Recognition of a bacterial YgiT-type zinc finger protein by a minibinder

The target was a bacterial protein containing a YgiT-type zinc finger domain, and its partner was a designed minibinder of 87 residues.

Target sequence: MMICEFCGGKTIKKKVRKVHWLRRQLFIIDDVEAEVCQECGERYYHATTLDAIDRMLAADSLPVKQQLQVQVVGMPASNPA

Starting binder sequence: HRRRLSYEEARAQFLEFMRLAAEGRIEPYSFLSIRYLSEDGEERVVEPRPLVSPVEFMRLSEEEQERVIERQYQRYMRFIRRIEARQ

Predicted structure:
């Protein structure tokens, strides 16, 4: 268990869903181990965890669990700025 | 290889992030990823979160926004200085 670098709160280990960018591609990675501050919510990863993710994403085959279709929606022209 | 951000660079990145996140065009996780050596000897990465939610930030006056940006930058610099002092 580590102490949060920003607020001094205690962290807990939990598995999180991480939005991860690699080489201009967006990935959602489930079950990523993180330490999360109970007070302020900052997420801390071991560097080895993120390096393993990058290696996995560079592999010839990915263990894709799900493919999501994401709609990009613009503001209507009549909406005030 | 990453160098520390200047105030001007951090301000620009933060503003663009907050605008996009408040509009729902990106997830409000982090505008920055920092790799560092923690006190327990483990190499860690932290992705600092904004001090004020993106929606709330965009409702602030220009003067209030500048104060938030300054606070955000000082928080970042304080962390960087702490980590650099550890070597």
């Amino acid at each position: 268990m580590m102490i949060c670098e920003f607020c001094g709160g205690k962290t807990i280990k939990k598995k999180v869903r991480k939005v991860h960018w690699l080489r201009r591609q967006l990935f959602i990675i489930d079950d990523v181990e993180a330490e999360v501050c109970q007070e302020c919510g900052e997420r801390y990863y071991h560097a080895t965890t993120l390096d393993a993710i990058d290696r996995m994403l560079a592999a010839d085959s990915l263990p894709v669990k799900q493919q999501l279709q994401v709609q990009v929606v613009g503001m209507p022209a009549s909406n005030p700025a | 290889h990453r160098r520390r951000l200047s105030y001007e660079e951090a301000r620009a990145q933060f503003l663009e992030f907050m605008r996009l996140a408040a509009e729902g065009r990106i997830e409000p996780y982090s505008f920055l990823s920092i790799r560092y050596l923690s006190e327990d000897g483990e190499e860690r990465v932290v992705e600092p979160r904004p001090l004020v939610s993106p929606v709330e930030f965009m409702r602030l006056s220009e003067e209030e926004q500048e104060r938030v940006i300054e606070r955000q930058y000082q928080r970042y610099m304080r962390f960087i200085r702490r980590i650099e002092a550890r070597q």

The site centered on a target strand bearing Y44, Y45 and H46, which paired with the binder's second strand. Beside it, a target loop presented E5 and F6 to the binder's third helix. Nothing was measured in the laboratory: all structures were computed, and each outcome was judged from the predicted interface. Every mutant was built on, and compared with, the best design up to that point, called the reference.

(1) For the E27->Q/Y29->N mutant, predicted binding to the target improved, and it became the reference. Both positions lay in a binder loop, where E27 had grazed target V19 and Y29 had grazed target R43. Afterward Q27 had no steady partner, and N29 only brushed V19. The pair removed a negative charge and a bulky ring, but such faint contacts did not explain the gain, and neither mutation could be credited alone.

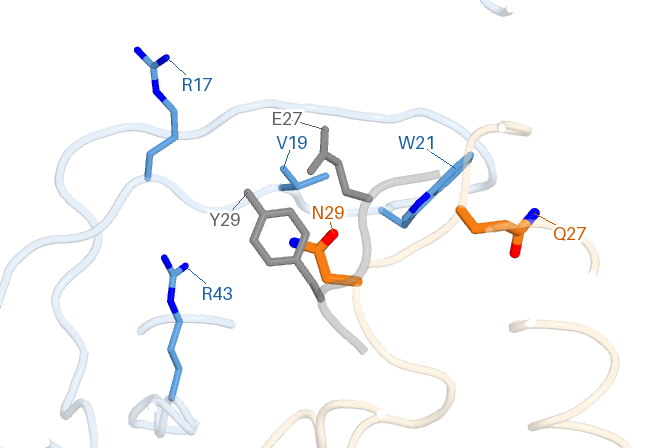
E27->Q/Y29->N near target R17, V19, W21 and R43, with old side chains in gray, new ones in orange and target residues in blue. Only one of the repeated predictions is pictured each time, with dashes for its possible hydrogen bonds; the text counts only contacts that most of the models share.

(2) Following R44->L/R82->F, the complex was predicted to be far less stable. Binder R44, on the second strand, had rested against target M2, Y45 and H46 and formed a salt bridge with target E35. Binder R82, on the third helix, had formed one with target E5. The mutant could not be placed reliably on the target. Leaving both acidic groups without their arginine partners was a plausible cause, although the share of each mutation was unknown.

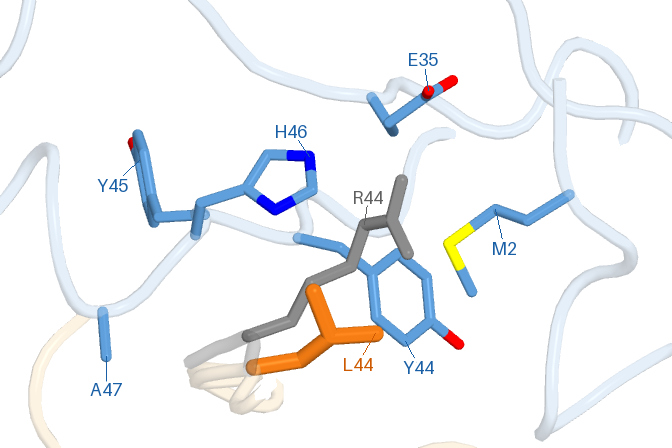
R44->L beside target M2, E35, Y44, Y45, H46 and A47.

(3) The A10->L mutant was kept as the new reference, being predicted to bind better. Neither alanine nor leucine at this position in the first helix made steady contact with the target. Yet the binder loop gained contacts, with I26 meeting target R24, Q27 meeting target W21 and N29 meeting target H20. The larger side chain may have altered packing within the binder and so positioned the loop indirectly.

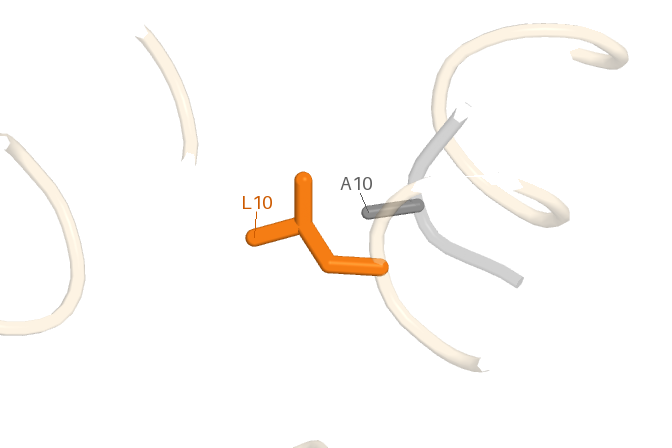
A10->L, with no target residue close enough to be drawn.

(4) For the I26->P mutant, modelled binding improved, and the proline was carried forward. It lay against target W21 and R24, just as the isoleucine had, so the list of partners did not account for the gain. Proline restricts the backbone and often sits well against aromatic rings, and either property might have helped this loop settle on the tryptophan.

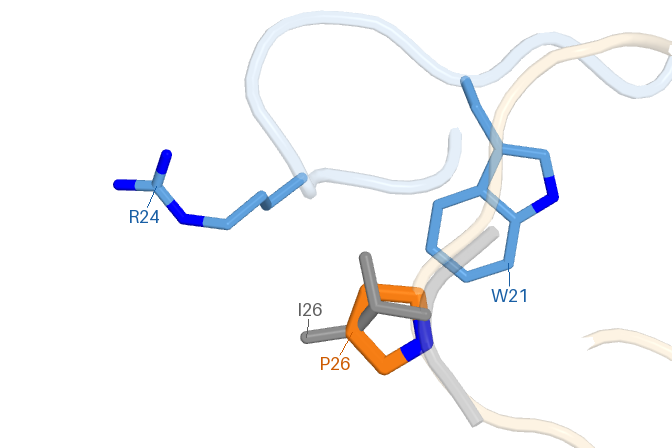
I26->P beside target W21 and R24.

(5) Following N29->Y, which restored the original tyrosine, the computed complex was less stable. In the reference, binder N29 had come to lie against target W21 and to hydrogen-bond with its backbone. Tyrosine merely brushed target V19, and binder P26 and Q27 lost their contacts with target R24 and W21, respectively. A compact amide apparently allowed the loop a close approach that the large ring did not.

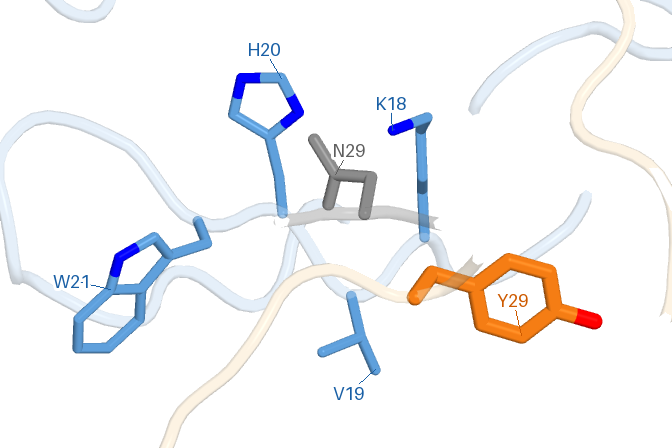
N29->Y near target K18, V19, H20 and W21.

(6) The R44->Y/E47->S mutant was dropped, with weaker predicted binding. The new tyrosine still lay against target M2, Y45 and H46 and also reached target Y44, but the salt bridge to target E35 and a hydrogen bond to H46 were gone. Serine, in the loop after the binder's second strand, gave up the salt bridge of E47 to target K18, and binder R35 also parted from target D51. Aromatic packing seemed not to make up for the lost charge pairing, though the two mutations were not tested separately.

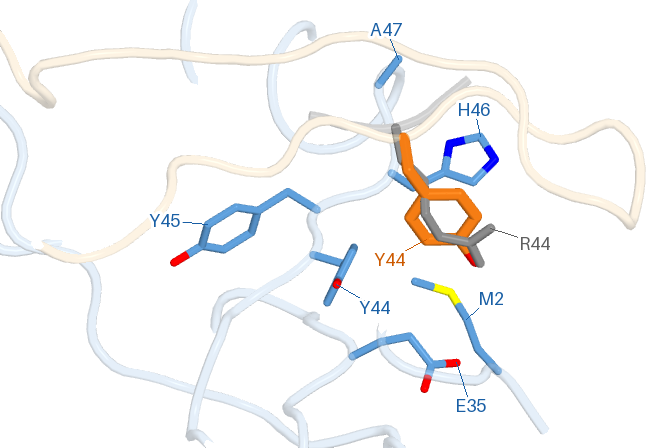
R44->Y beside target M2, E35, Y44, Y45, H46 and A47.

(7) For the R75->E mutant, predicted binding deteriorated. Binder R75, on the third helix, had both touched target F6 and formed a salt bridge with target E42. Glutamate preserved the contact with the ring but not the bridge. Reversing the charge near an acidic target residue probably turned an attraction into a repulsion.

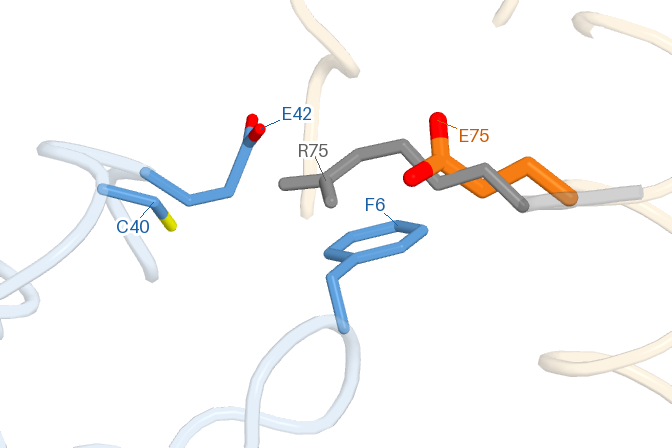
R75->E near target F6, C40 and E42.

(8) Following P48->F, the modelled complex was less stable. Phenylalanine lay against target F6, as this loop proline had. However, binder R49 lost its backbone hydrogen bond to target E42, and binder R82 lost its bond to the backbone of target E5. New contacts elsewhere, including a hydrogen bond from binder N29 to target H20, did not compensate. The larger ring, or the loss of proline's rigidity, may have disturbed the fit around F6.

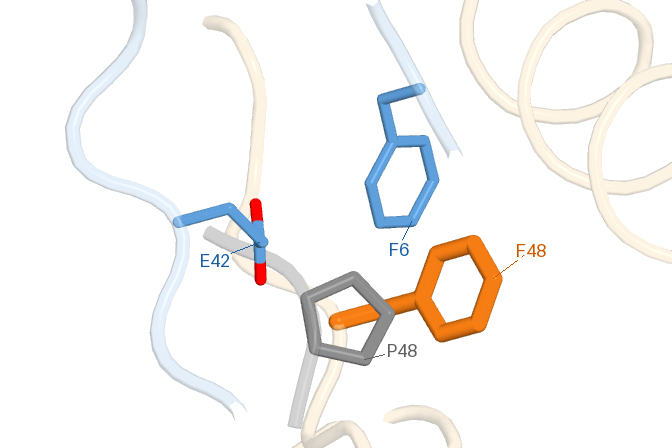
P48->F beside target F6 and E42.

(9) The R35->A mutant brought neither gain nor loss in predicted binding, and the reference stood. Binder R35, on the first strand, had formed a salt bridge with target D51, whereas alanine had no lasting contact. This ion pair thus appeared dispensable, as can happen when water competes for the charges.

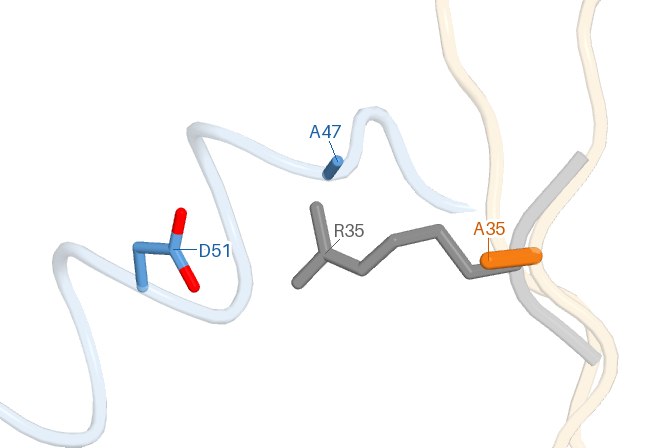
R35->A near target A47 and D51.

(10) For the E42->Q mutant, predicted binding remained about the same. At this position on the binder's second strand, glutamine leaned on target H46 as glutamate had, suggesting that the charge was unnecessary. The hydrogen bond from binder R44 to H46 disappeared at no evident cost.

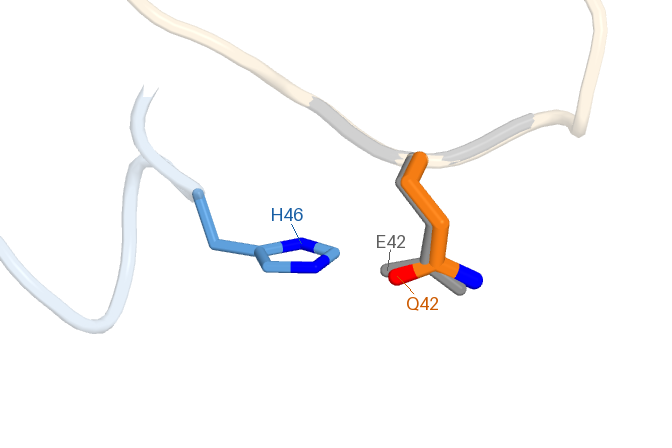
Binder E42->Q beside target H46.

(11) Following R49->S, the computed complex was about equally stable. The binder's loop arginine had donated hydrogen bonds to the backbone of target C40 and G41. Serine lost these but retained the bond from its own backbone to target E42. If this position contributed, it probably did so through the main chain.

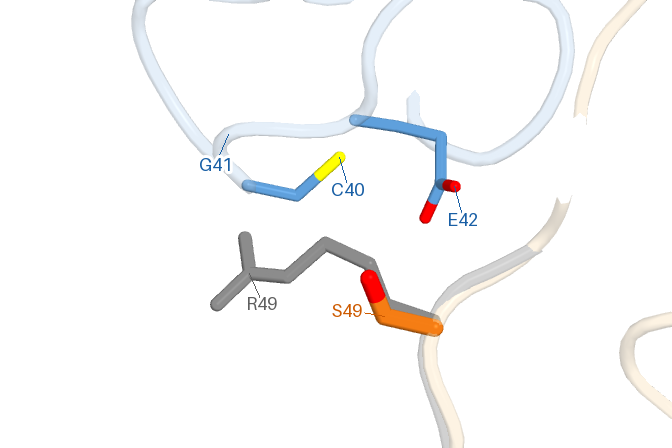
R49->S beside target C40, G41 and E42.

(12) The F79->S mutant was dropped, its predicted binding being far weaker. From the third helix, binder F79 had lain across target E5 and F6, while serine reached only F6. Contacts also vanished between binder V46 and target E42 and between binder N29 and target W21. A small hydroxyl side chain presumably could not replace the broad nonpolar face of the ring, and the loss seemed to loosen the wider interface.

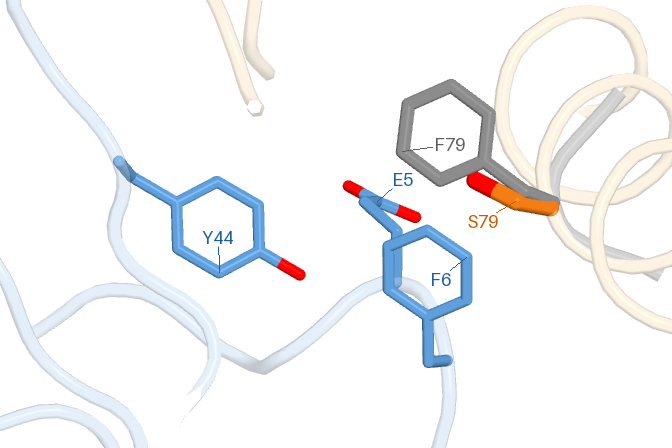
F79->S near target E5, F6 and Y44.

(13) For the E43->G mutant, modelled binding was essentially unchanged. Glycine gave up the packing of binder E43 against target A47 but kept the hydrogen bond between their backbones. Strand pairing uses main-chain atoms, which probably explained why this second-strand residue could spare its side chain.

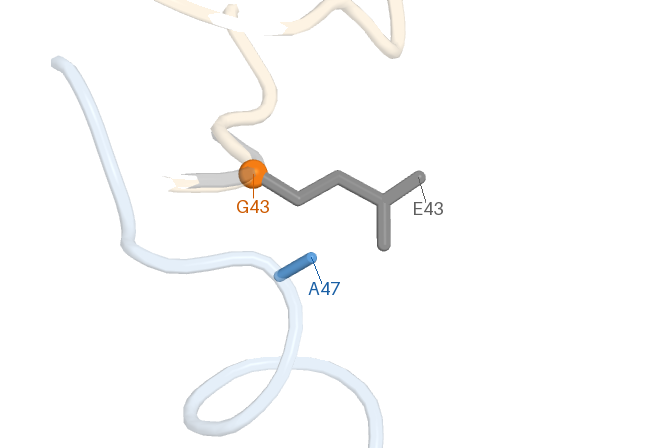
E43->G beside target A47.

(14) Following Q27->F, the complex was predicted to be less stable. Phenylalanine touched target W21, as the binder's loop glutamine had, but binder N29 no longer packed against that tryptophan, and binder V46 lost touch with target E42. Although aromatic rings often pair well, the added bulk may here have displaced a neighbor from W21.

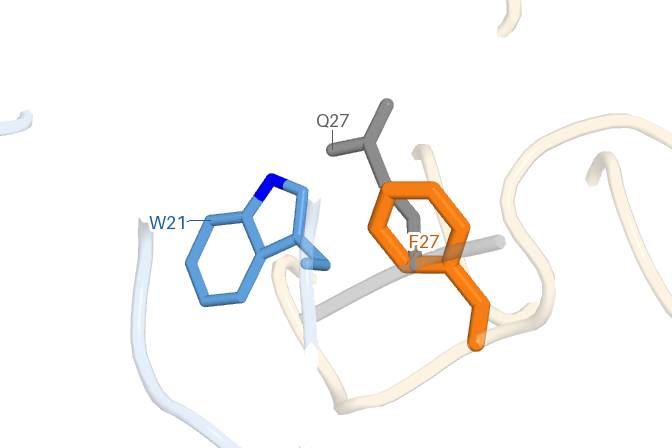
Q27->F beside target W21.

(15) The E42->D mutant showed no clear gain or loss in predicted binding. The shorter acid still reached target H46, while the hydrogen bond from binder R44 to that histidine again lapsed. Side-chain length seemed to matter as little as charge at binder position 42.

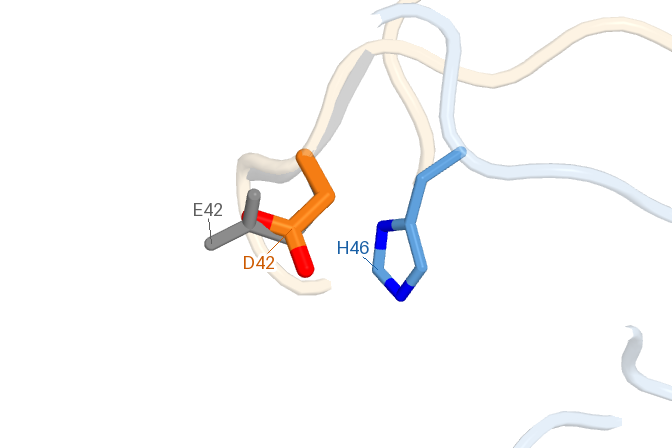
Binder E42->D beside target H46.

(16) For the G24->V mutant, predicted binding deteriorated sharply. The binder's loop glycine had only skimmed target V72, and valine similarly skimmed target L26 and V70. The larger change lay just along the loop: binder P26 left target W21 and R24 for target I28, and binder Q27 also left W21. Glycine permits backbone angles that a beta-branched residue resists, so valine probably reshaped the loop and drew it off the tryptophan.

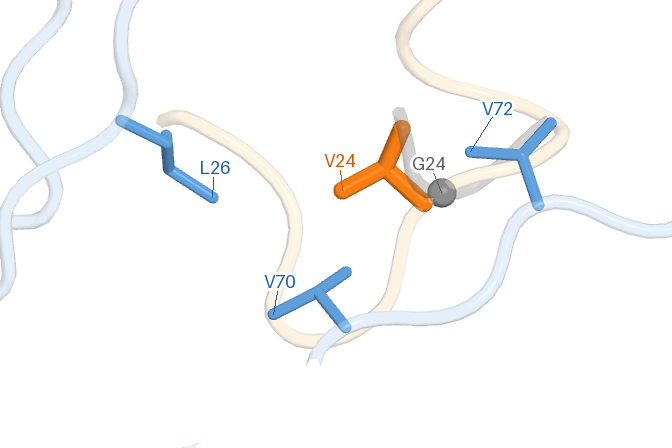
G24->V near target L26, V70 and V72, with the old binder laid onto the new pose.

(17) Following I83->V, the modelled complex was about as stable as before. Both side chains, on the binder's third helix, rested against target E5. The extra carbon of isoleucine appeared to add little to this contact.

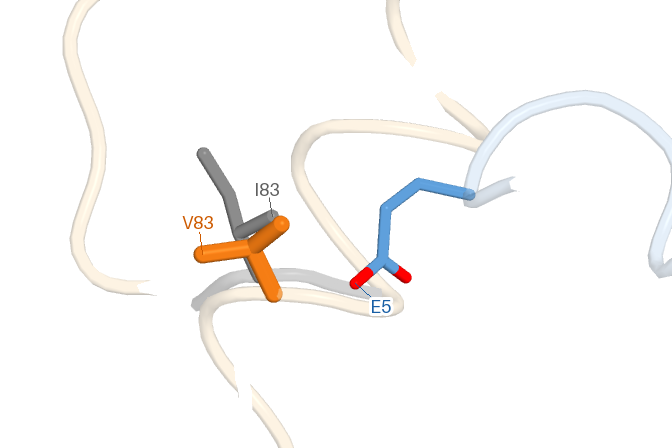
I83->V beside target E5.

(18) The E42->V mutant neither gained nor lost appreciably in predicted binding. Even a nonpolar side chain maintained the contact with target H46. The hydrogen bond from binder R44 to H46 was once more absent without penalty, which made it an unlikely explanation for the decline of any other mutant that lacked it.

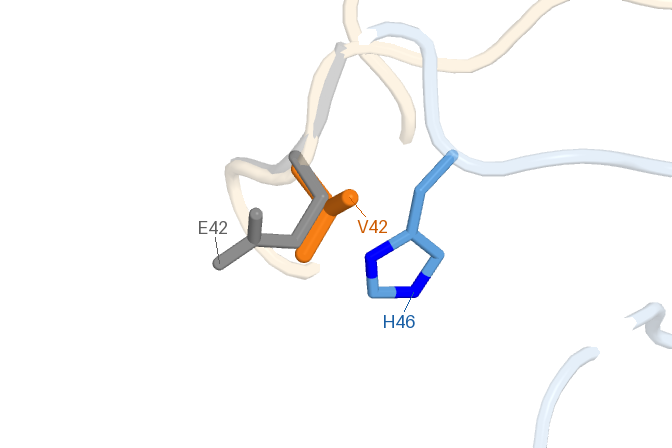
Binder E42->V beside target H46.

(19) For the R78->H mutant, predicted binding stayed about level, and the reference was retained. Binder R78, on the third helix, had scarcely reached target F6, whereas histidine packed against it. The closer contact brought no evident benefit, perhaps because other binder residues already surrounded that ring.

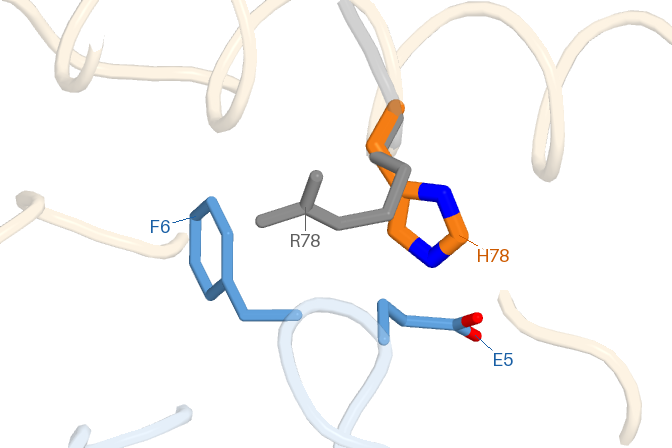
R78->H near target E5 and F6.

The best design overall was mutant 4, which carried A10->L/I26->P/E27->Q/Y29->N. Its interface was modelled with confidence, and its predicted binding was far better than that of the starting design.

Final binder sequence: HRRRLSYEELRAQFLEFMRLAAEGRPQPNSFLSIRYLSEDGEERVVEPRPLVSPVEFMRLSEEEQERVIERQYQRYMRFIRRIEARQ

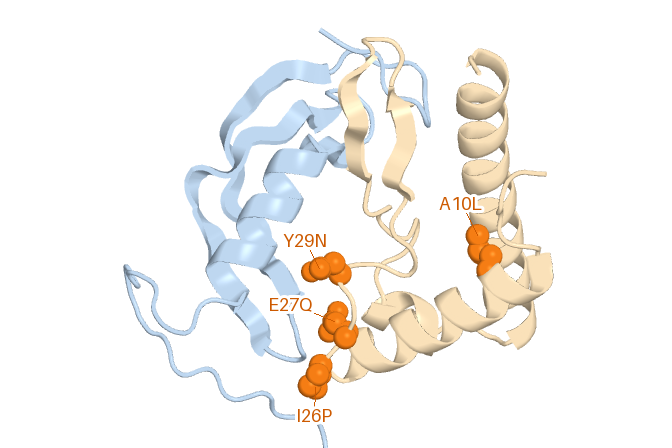
The final complex, with the target in pale blue, the binder in pale orange and the side chains that differed from the start as orange spheres.

The predictions favored a binder that engaged three regions of this target. At the center, the backbones of binder E43 and V45 paired with target A47 and Y45, although V45 itself was never varied. Around target E5 and F6, the preferred residues were a large aromatic at binder position 79, proline at 48 and arginine at 75, facing target E42. At target W21 and R24, the preference was for a binder loop with glycine at 24, proline at 26 and polar amides at 27 and 29, apparently supported by leucine at 10. The salt bridges from binder R44, E47 and R82 to target E35, K18 and E5 seemed worth preserving, but the evidence came only from double mutants.

Binder positions 35, 42, 43, 49, 78 and 83 tolerated the substitutions tried. The predictions argued against aromatic rings at binder positions 27, 29 and 48, a branched residue at 24, an acid at 75 and a small polar side chain at 79.